The starting design is a 71-residue minibinder directed at a DUF35 domain-containing protein from Halobacteriales.

Target sequence: MTDGRLTTAGWQDALGDGRLLGQECADCGHVTAAPKAACARCGSRALETVELPEEGTVYSATRIEVAPEGFDAPYRVGIVTLGDGRVMARLEGDADIGEAVSFRGASSTPEGPAPLFG

Starting design: GRYEHSFRYDEKTKTAWLFIYDENGNLVERKKSKASKSSARRFTRAFIRYADADEDFKDVFLRLYRKYIAQ

Structure prediction before any mutation:
């Protein structure tokens, strides 16, 4: 990645191009997918843009029966473990906690494009 | 296996439901509240906007349920 600072817009643009970016903390090594101002683990602002693995396992899942307007129910959202990092993503299909899933590009949400796994 | 946490809304009875499971698949929280569909949609939109991979989804679900659903 050539950009030194990852913004939400940049992260979403990369998703639209089929790329899953994240940030690795230079001080503690914690990996966060969606951009933050500081490391969630140690508070460091020394964050480096990285490519995340595109294969992972479902860490947590939720099922929401009242979907946002314009979207089908049920609306599944989960956390996928990708190596040392995690990403919040829409979940396609029936994968349960602990099962393997793959990155499938961007999916629409009311807040813009988000990662889709399935 | 494991169970996913769920938020449901019955428009006919104007009733919201929250189901929380432990790691063994046992139901450990079941909440039932009268609520409007607009409140249920606000819960969903808030979850999509504010849930974070660095937080426990159980805690986020419970926090947002208290804020938007429970009176």
């Amino acid at each position: 990645m050539t950009d030194g600072r990852l913004t939400t817009a940049g992260w979403q643009d990369a998703l639209g191009d089929g790329r899953l970016l994240g940030q690795e903390c230079a001080d503690c090594g914690h990996v966060t997918a969606a951009p933050k101002a500081a490391c969630a683990r140690c508070g460091s602002r020394a964050l480096e843009t990285v490519e995340l693995p595109e294969e992972g396992t479902v860490y947590s899942a939720t099922r929401i029966e009242v979907a946002p307007e314009g979207f089908d129910a049920p609306y599944r959202v989960g956390i996928v473990t990708l190596g040392d990092g995690r990403v919040m993503a829409r979940l396609e299909g029936d994968a349960d906690i602990g099962e393997a899933v793959s990155f499938r590009g961007a999916s629409s949400t009311p807040e813009g494009p988000a990662p889709l796994f399935g | 296996g494991r169970y996913e946490h769920s938020f449901r809304y019955d428009e006919k009875t104007k009733t919201a439901w929250l189901f929380i499971y432990d790691e063994n698949g046992n139901l450990v929280e079941r909440k039932k509240s009268k609520a409007s569909k607009s409140s249920a949609r606000r819960f969903t939109r808030a979850f999509i906007r504010y849930a974070d991979a660095d937080e426990d989804f159980k805690d986020v679900f419970l926090r947002l349920y208290r804020k938007y659903i429970a009176q």

The binder's first strand pairs with the target backbone at Ala61, Arg63 and Glu65. Its two helices cover a largely nonpolar patch that includes target Ile64, Val77, Ile79 and Met88, while the loop between them forms salt bridges to target Lys36. All structures and binding outcomes here come from computation, not from experiment.

Each candidate is compared with the parent sequence, the best design up to that point. Substitutions always refer to the binder.

## Candidate 1

Alanine replaces Asp54, which bonds to target His30 and Lys36, and serine replaces Phe61, which rests on target Thr62 and Ile64. Predicted affinity falls, and no reliable pose emerges. Losing either the charge pair or the nonpolar cover could be responsible.

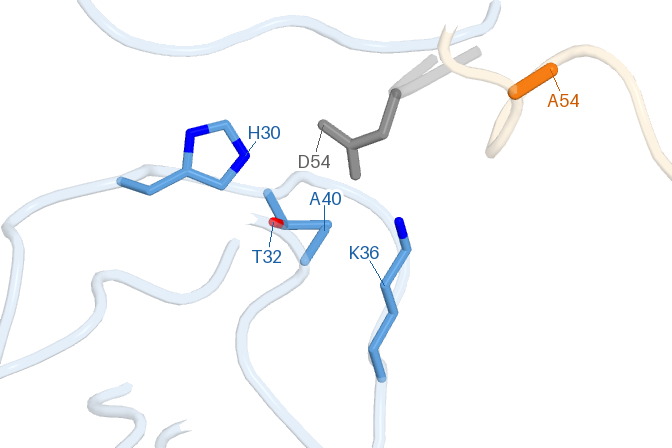
Alanine in place of Asp54, overlaid on the earlier pose near target His30 and Lys36, with the old side chain gray, the new orange and the target blue. The close-ups each come from a single predicted structure, whose polar contacts are dashed; a bond that most other predictions lack is treated as absent in the text.

## Candidate 2

Tyrosines replace Phe61 and Phe57, the latter lying against target Thr62, Val77, Gly78, Ile79 and Met88. The pair is predicted to be deleterious, and the binder cannot be placed with confidence. A hydroxyl at 57 may be poorly tolerated in these mostly nonpolar surroundings.

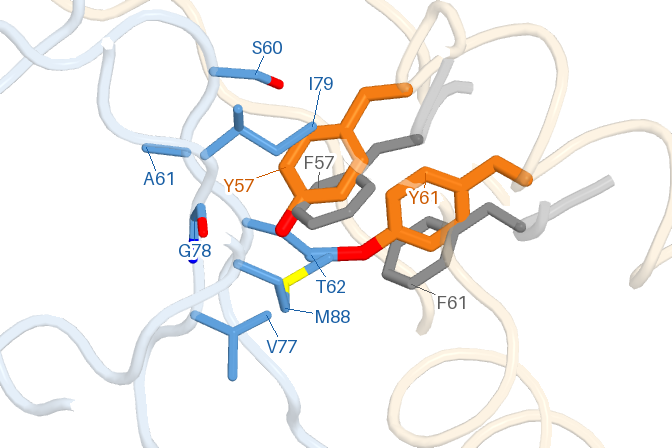
Tyrosines in place of Phe57 and Phe61, beside target Thr62, Val77, Ile79 and Met88.

## Candidate 3

This candidate has tryptophan in place of Phe57, proline in place of Arg2, which grazes target Asp96, and serine in place of Thr44, which contacts target Ile64 and Val66 to Pro68. It is expected to be a stronger binder and becomes the parent sequence. Trp57 keeps phenylalanine's partners, perhaps covering them more fully. Pro2 meets target Tyr59, Ser44 retains a hydrogen bond to the target Val66 backbone, and binder Tyr3 extends the strand pairing. No single substitution can be credited.

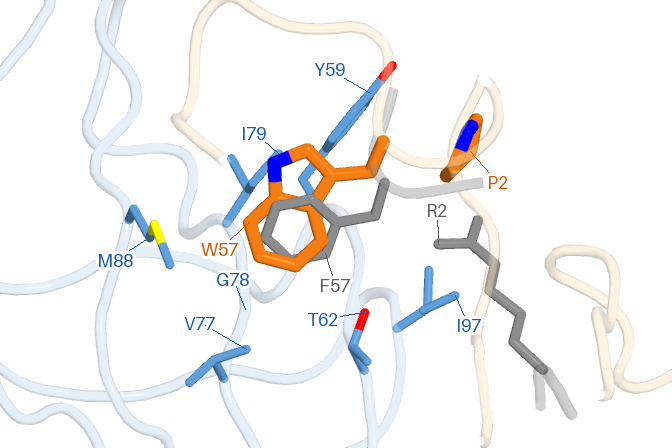
Tryptophan in place of Phe57 and proline in place of Arg2, with target Tyr59, Val77, Ile79 and Met88.

## Candidate 4

Arginine returns in place of Pro2, which touches target Tyr59, and asparagine replaces Ala53, which sits against target Arg86 and Val87. Predicted affinity falls sharply, with no dependable pose. Since the starting design accommodates Arg2, crowding by Asn53 is the likelier cause.

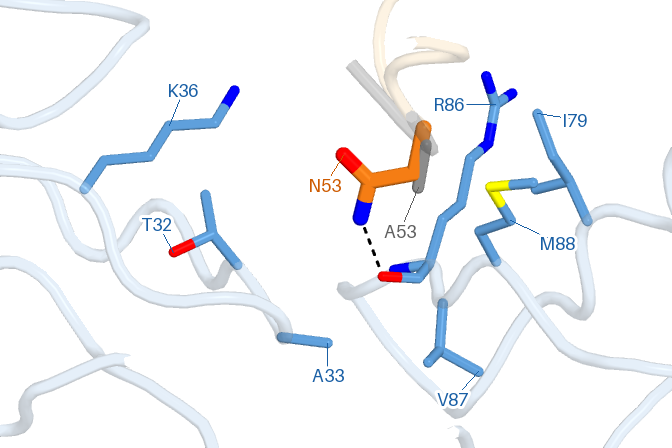
Asparagine in place of Ala53, near target Ile79, Arg86 and Val87.

## Candidate 5

Phenylalanine replaces Pro2 at target Tyr59, and tyrosine replaces Arg8, which lies along target Glu65. The result is expected to be a weaker binder. Tyr8 still reaches target Glu65, but Phe2 only brushes target Ile97, and binder Tyr3 loses its backbone bonds. Proline may hold the start of the strand in a better position.

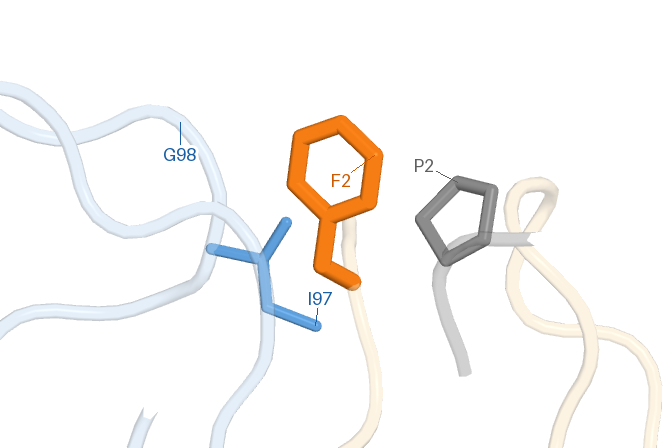
Phenylalanine in place of Pro2, near target Ile97 and Gly98, with the old binder overlaid on the new pose.

## Candidate 6

Glutamate replaces Ser6, in marginal contact with target Arg63, and methionine replaces Asp52, a salt-bridge partner of target Lys36. Together they are predicted to be strongly deleterious. Glu6 reaches target Arg63 but approaches the like-charged target Glu65, while Met52 gives up the salt bridge and contacts target Ala114. Both changes plausibly worsen the charge match.

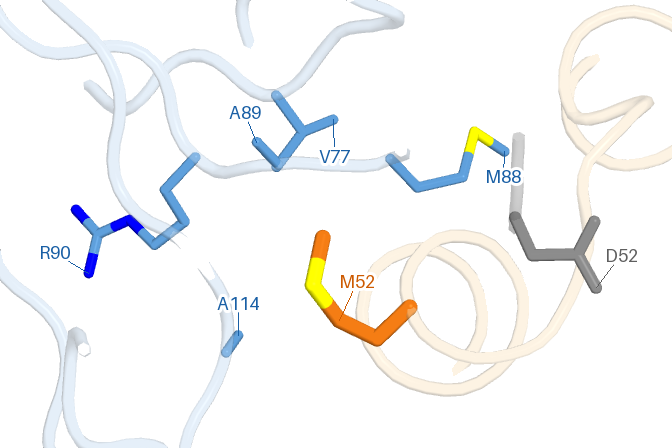
Methionine in place of Asp52, near target Met88 and Ala114, with the old binder overlaid on the new pose.

## Candidate 7

Lysine replaces Asp52, the partner of target Lys36, and phenylalanine returns in place of Trp57 on the nonpolar patch. Predicted affinity falls. Lys52 forms no salt bridge, Phe57 misses target Thr62 and Val77, and binder Asp54 loses hydrogen bonds to target His30 and Thr32. Charge reversal and the smaller ring may both contribute.

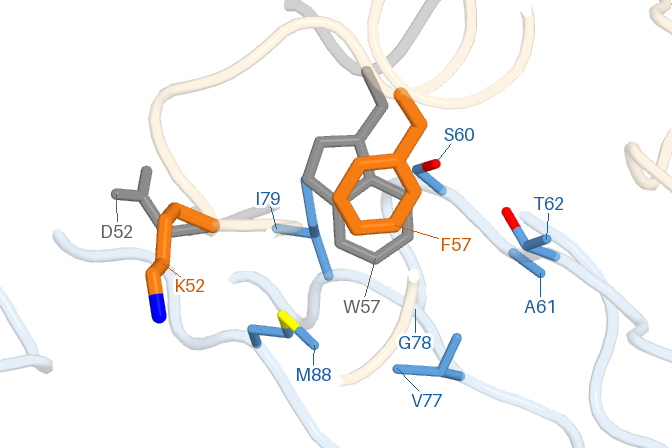
Phenylalanine in place of Trp57 and lysine in place of Asp52, with target Thr62, Val77, Ile79 and Met88.

## Candidate 8

Leucine replaces Ile48, which contacts target Ile64, Pro68, Phe71 and Tyr75, and glutamine replaces Phe61, which rests on target Thr62. The combination is predicted to be beneficial and is carried forward. Leu48 trades target Ile64 for Thr109 and Glu111, and Gln61 adds a hydrogen bond to target Thr62. Either leucine's shape or the new polar contact could outweigh the accompanying loss of binder Tyr3's backbone bonds.

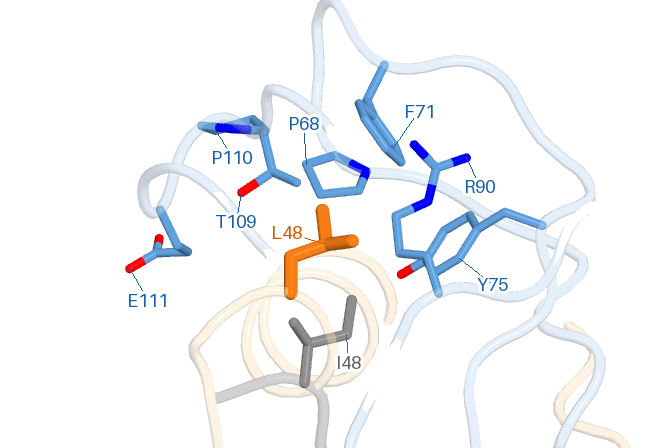
Leucine in place of Ile48, among target Pro68, Phe71, Tyr75 and Thr109.

## Candidate 9

Tyrosine replaces Pro2, now without a stable contact, and leucine replaces Trp57, which spans target Ser60, Thr62, Val77 to Ile79, and Met88. This is expected to be a much weaker binder. Although Tyr2 reaches target Tyr59 and Ile97, Leu57 retains only target Ile79 and Met88. Leucine is probably too small to fill the site.

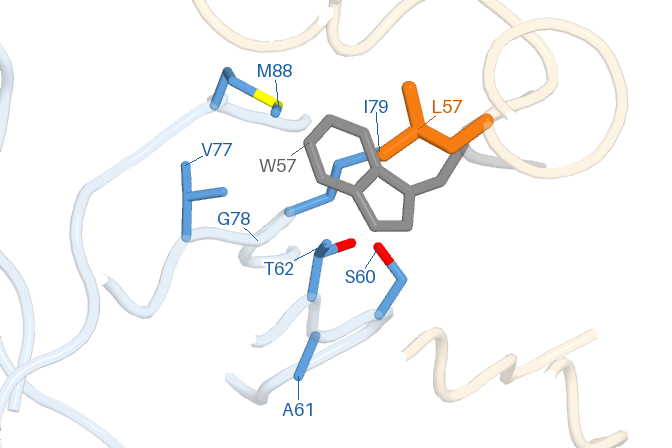
Leucine in place of Trp57, beside target Thr62, Val77, Ile79 and Met88.

## Candidate 10

Valine replaces Tyr3, which skims target Ile97, and leucine replaces Arg8 at target Glu65. Valine also replaces Leu48, in the pocket around target Pro68, Phe71 and Tyr75. Predicted affinity drops steeply. Val3 pairs with the target backbone and Leu8 stays on target Glu65, but Val48 keeps only target Pro68 and Phe71. An underfilled pocket is a reasonable explanation, as is the loss of charge at 8.

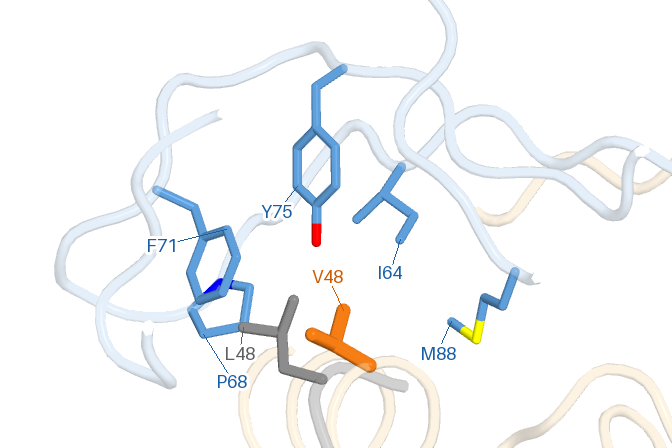
Valine in place of Leu48, near target Pro68, Phe71 and Tyr75, with the old binder overlaid on the new pose.

## Candidate 11

Isoleucine replaces Ala51, which touches target Met88, and lysine replaces Glu55, which has no lasting contact. The substitutions are predicted to be highly deleterious. Neither position changes partners, so the local contacts do not explain the result. Added bulk or altered charge may disturb the loop.

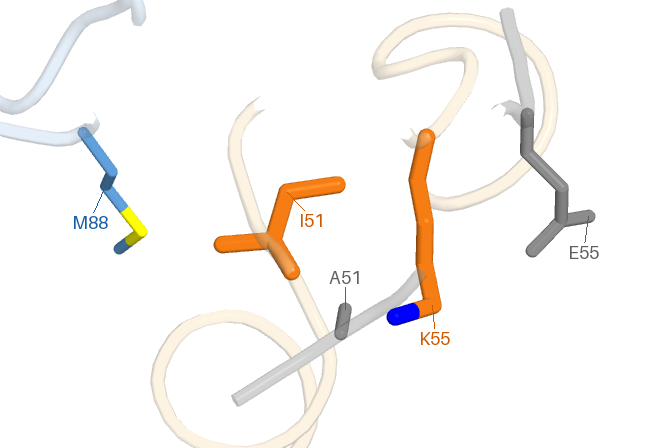
Isoleucine in place of Ala51 and lysine in place of Glu55, with target Met88 and the old binder overlaid on the new pose.

## Candidate 12

Glutamate replaces Tyr3 near target Ile97, alanine replaces Arg8 at target Glu65, and lysine replaces Leu48 beside target Phe71 and Tyr75. Predicted affinity falls markedly, and the pose is uncertain. Placing a charge in the aromatic pocket is a likely cost, though the other substitutions may add to it.

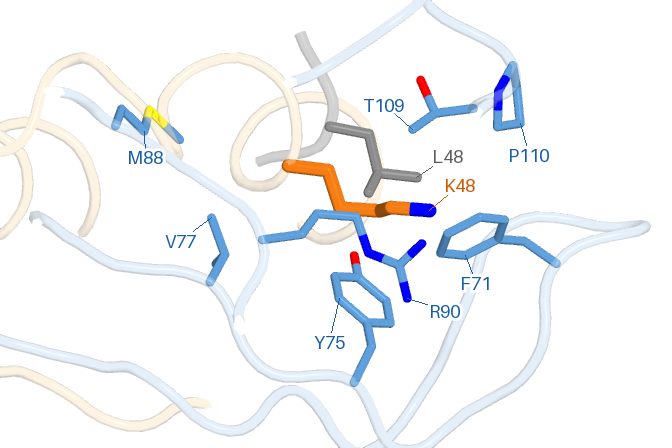
Lysine in place of Leu48, overlaid on the earlier pose near target Phe71, Tyr75 and Val77.

## Candidate 13

Serine replaces Glu4, which forms salt bridges with target Arg63 and Arg76, and tyrosine replaces Gln61, which hydrogen-bonds to target Thr62. The pair is predicted to be neutral, and the parent sequence stands. Tyr61 preserves the hydrogen bond. Ser4 makes only faint contacts, but binder Tyr3 regains its backbone pairing, possibly offsetting the lost salt bridges.

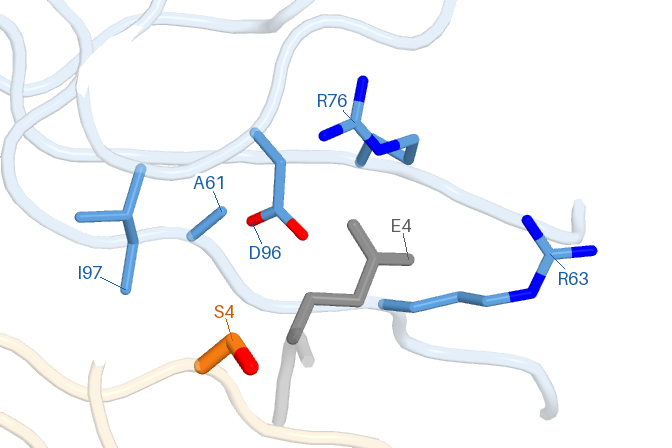
Serine in place of Glu4, near target Arg63, Arg76 and Asp96.

## Candidate 14

Leucine replaces Phe7, which pairs with the target backbone at Arg63 and Glu65, and phenylalanine replaces Leu48 in its pocket. A far weaker binder is expected. Leu7 loses those backbone bonds, while Phe48 leaves target Pro68 and Phe71 for Val77 and Pro110. The ring may be too bulky to sit as leucine does, and the loosened strand probably matters too.

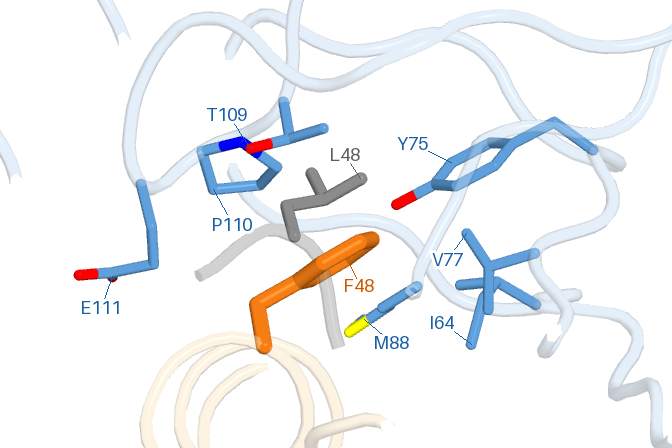
Phenylalanine in place of Leu48, among target Tyr75, Val77, Thr109 and Pro110.

## Candidate 15

Lysine replaces Arg41, which hydrogen-bonds to the target Ala67 backbone, and tryptophan replaces Phe47, which contacts target Ile64 and Val77. Predicted affinity falls substantially. Lys41 loses the hydrogen bond, and Trp47 additionally reaches target Met88. The larger ring may crowd the interface, but the two effects cannot be separated.

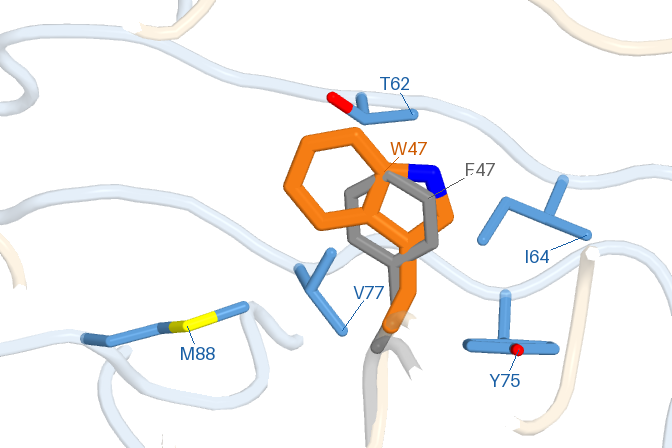
Tryptophan in place of Phe47, beside target Ile64, Val77 and Met88.

## Candidate 16

Serine again replaces Glu4, the partner of target Arg63 and Arg76, now with glutamate in place of Arg66, which makes no persistent contact. Predicted affinity rises, and this becomes the parent sequence. As in candidate 13, the salt bridges go while binder Tyr3 pairs with the target and binder Pro2 meets target Tyr59. Glu66 stays off the interface, so any contribution is presumably indirect, through overall charge or helix stability.

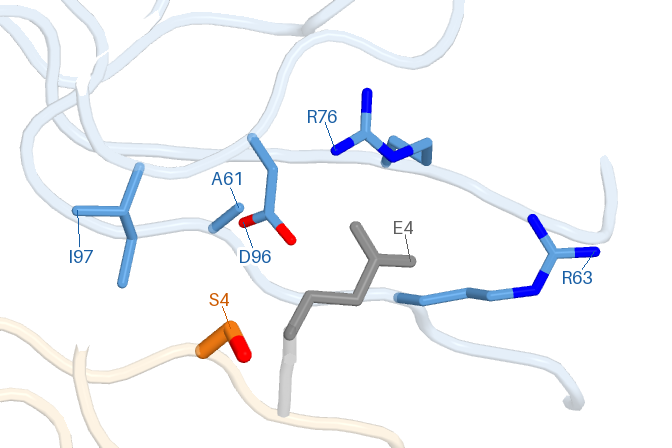
Serine in place of Glu4, with target Ala61, Arg63, Arg76 and Asp96.

## Candidate 17

Phenylalanine replaces Lys37, which rests on target Val66, and leucine replaces Ala40, which lightly touches the same residue. The pair is predicted to be severely deleterious, leaving no credible pose. There may be too little room for bulky side chains against this target loop.

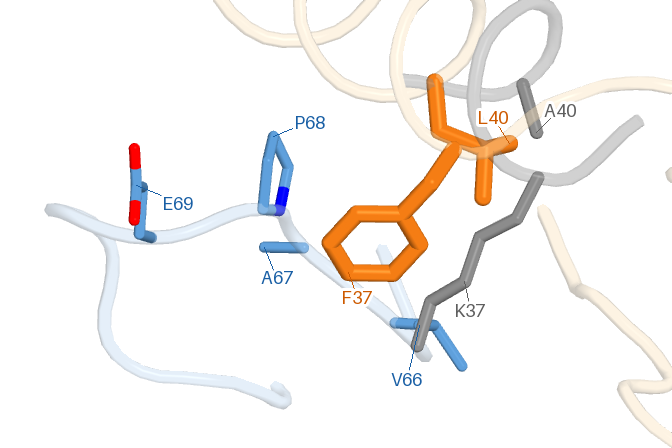
Phenylalanine in place of Lys37 and leucine in place of Ala40, beside target Val66 to Glu69.

## Candidate 18

Valine replaces Ser6, which grazes target Arg63, and histidine replaces Arg8 at target Glu65. Predicted affinity is essentially unchanged, and neither substitution is kept. Val6 lies against target Arg63, and His8 hydrogen-bonds to target Glu65. These contacts may add little where the backbone already holds the strand.

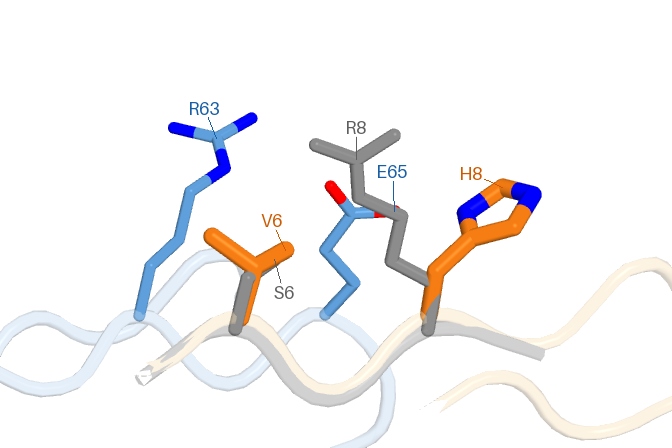
Histidine in place of Arg8 and valine in place of Ser6, with target Arg63 and Glu65.

## Candidate 19

Isoleucine replaces Trp17, which has no regular target contact, and tyrosine replaces Gln61, now only loosely touching target Thr62. The combination is predicted to be beneficial and is retained. Tyr61 both covers and hydrogen-bonds to target Thr62, and binder Trp57 regains contact there. Because tyrosine at 61 also appears in candidates 2 and 13 without a gain, any benefit seems to depend on context, and Ile17 may act indirectly through the binder's fold.

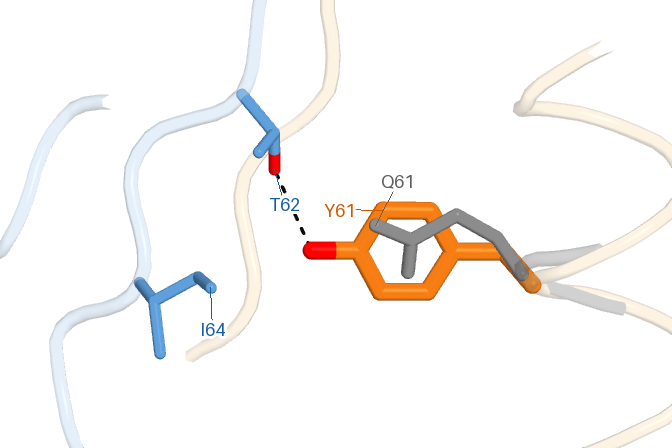
Tyrosine in place of Gln61, beside target Thr62 and Ile64.

## The final design and what the target favors

Candidate 19 is the best design overall, with a confidently modelled interface and much stronger predicted binding than the starting design. It carries the substitutions from candidates 3, 8, 16 and 19, leaving it with Pro2, Ser4, Ile17, Ser44, Leu48, Trp57, Tyr61 and Glu66.

Final design: GPYSHSFRYDEKTKTAILFIYDENGNLVERKKSKASKSSARRFSRAFLRYADADEDWKDVYLRLYEKYIAQ

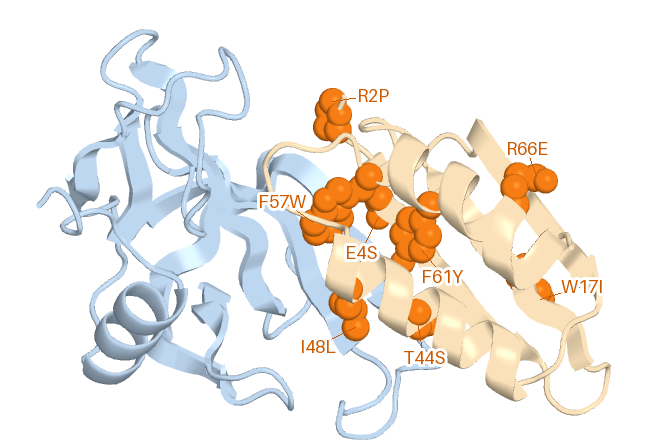
The final complex, with the target pale blue, the binder pale orange and side chains that differ from the start shown as orange spheres.

Since every candidate combines substitutions, preferences at individual positions remain inferences. The predictions favor a binder strand paired through positions 3, 5 and 7 with target Ser60 to Glu65, preceded by proline at 2. They favor tryptophan at 57 over target Val77, Ile79 and Met88, phenylalanine at 47 against target Ile64, and leucine at 48 in the pocket of target Pro68, Phe71 and Tyr75. Aspartates at 52 and 54 suit target Lys36, and a side chain at 61 that can both pack and hydrogen-bond suits target Thr62. The salt bridges from position 4 appear dispensable.

The predictions argue against shrinking residue 57, against a smaller, aromatic or charged residue at 48, and against removing the loop's aspartates. They also disfavor an acid at 6, close to target Glu65, and added bulk at 40, 47, 51 or 53.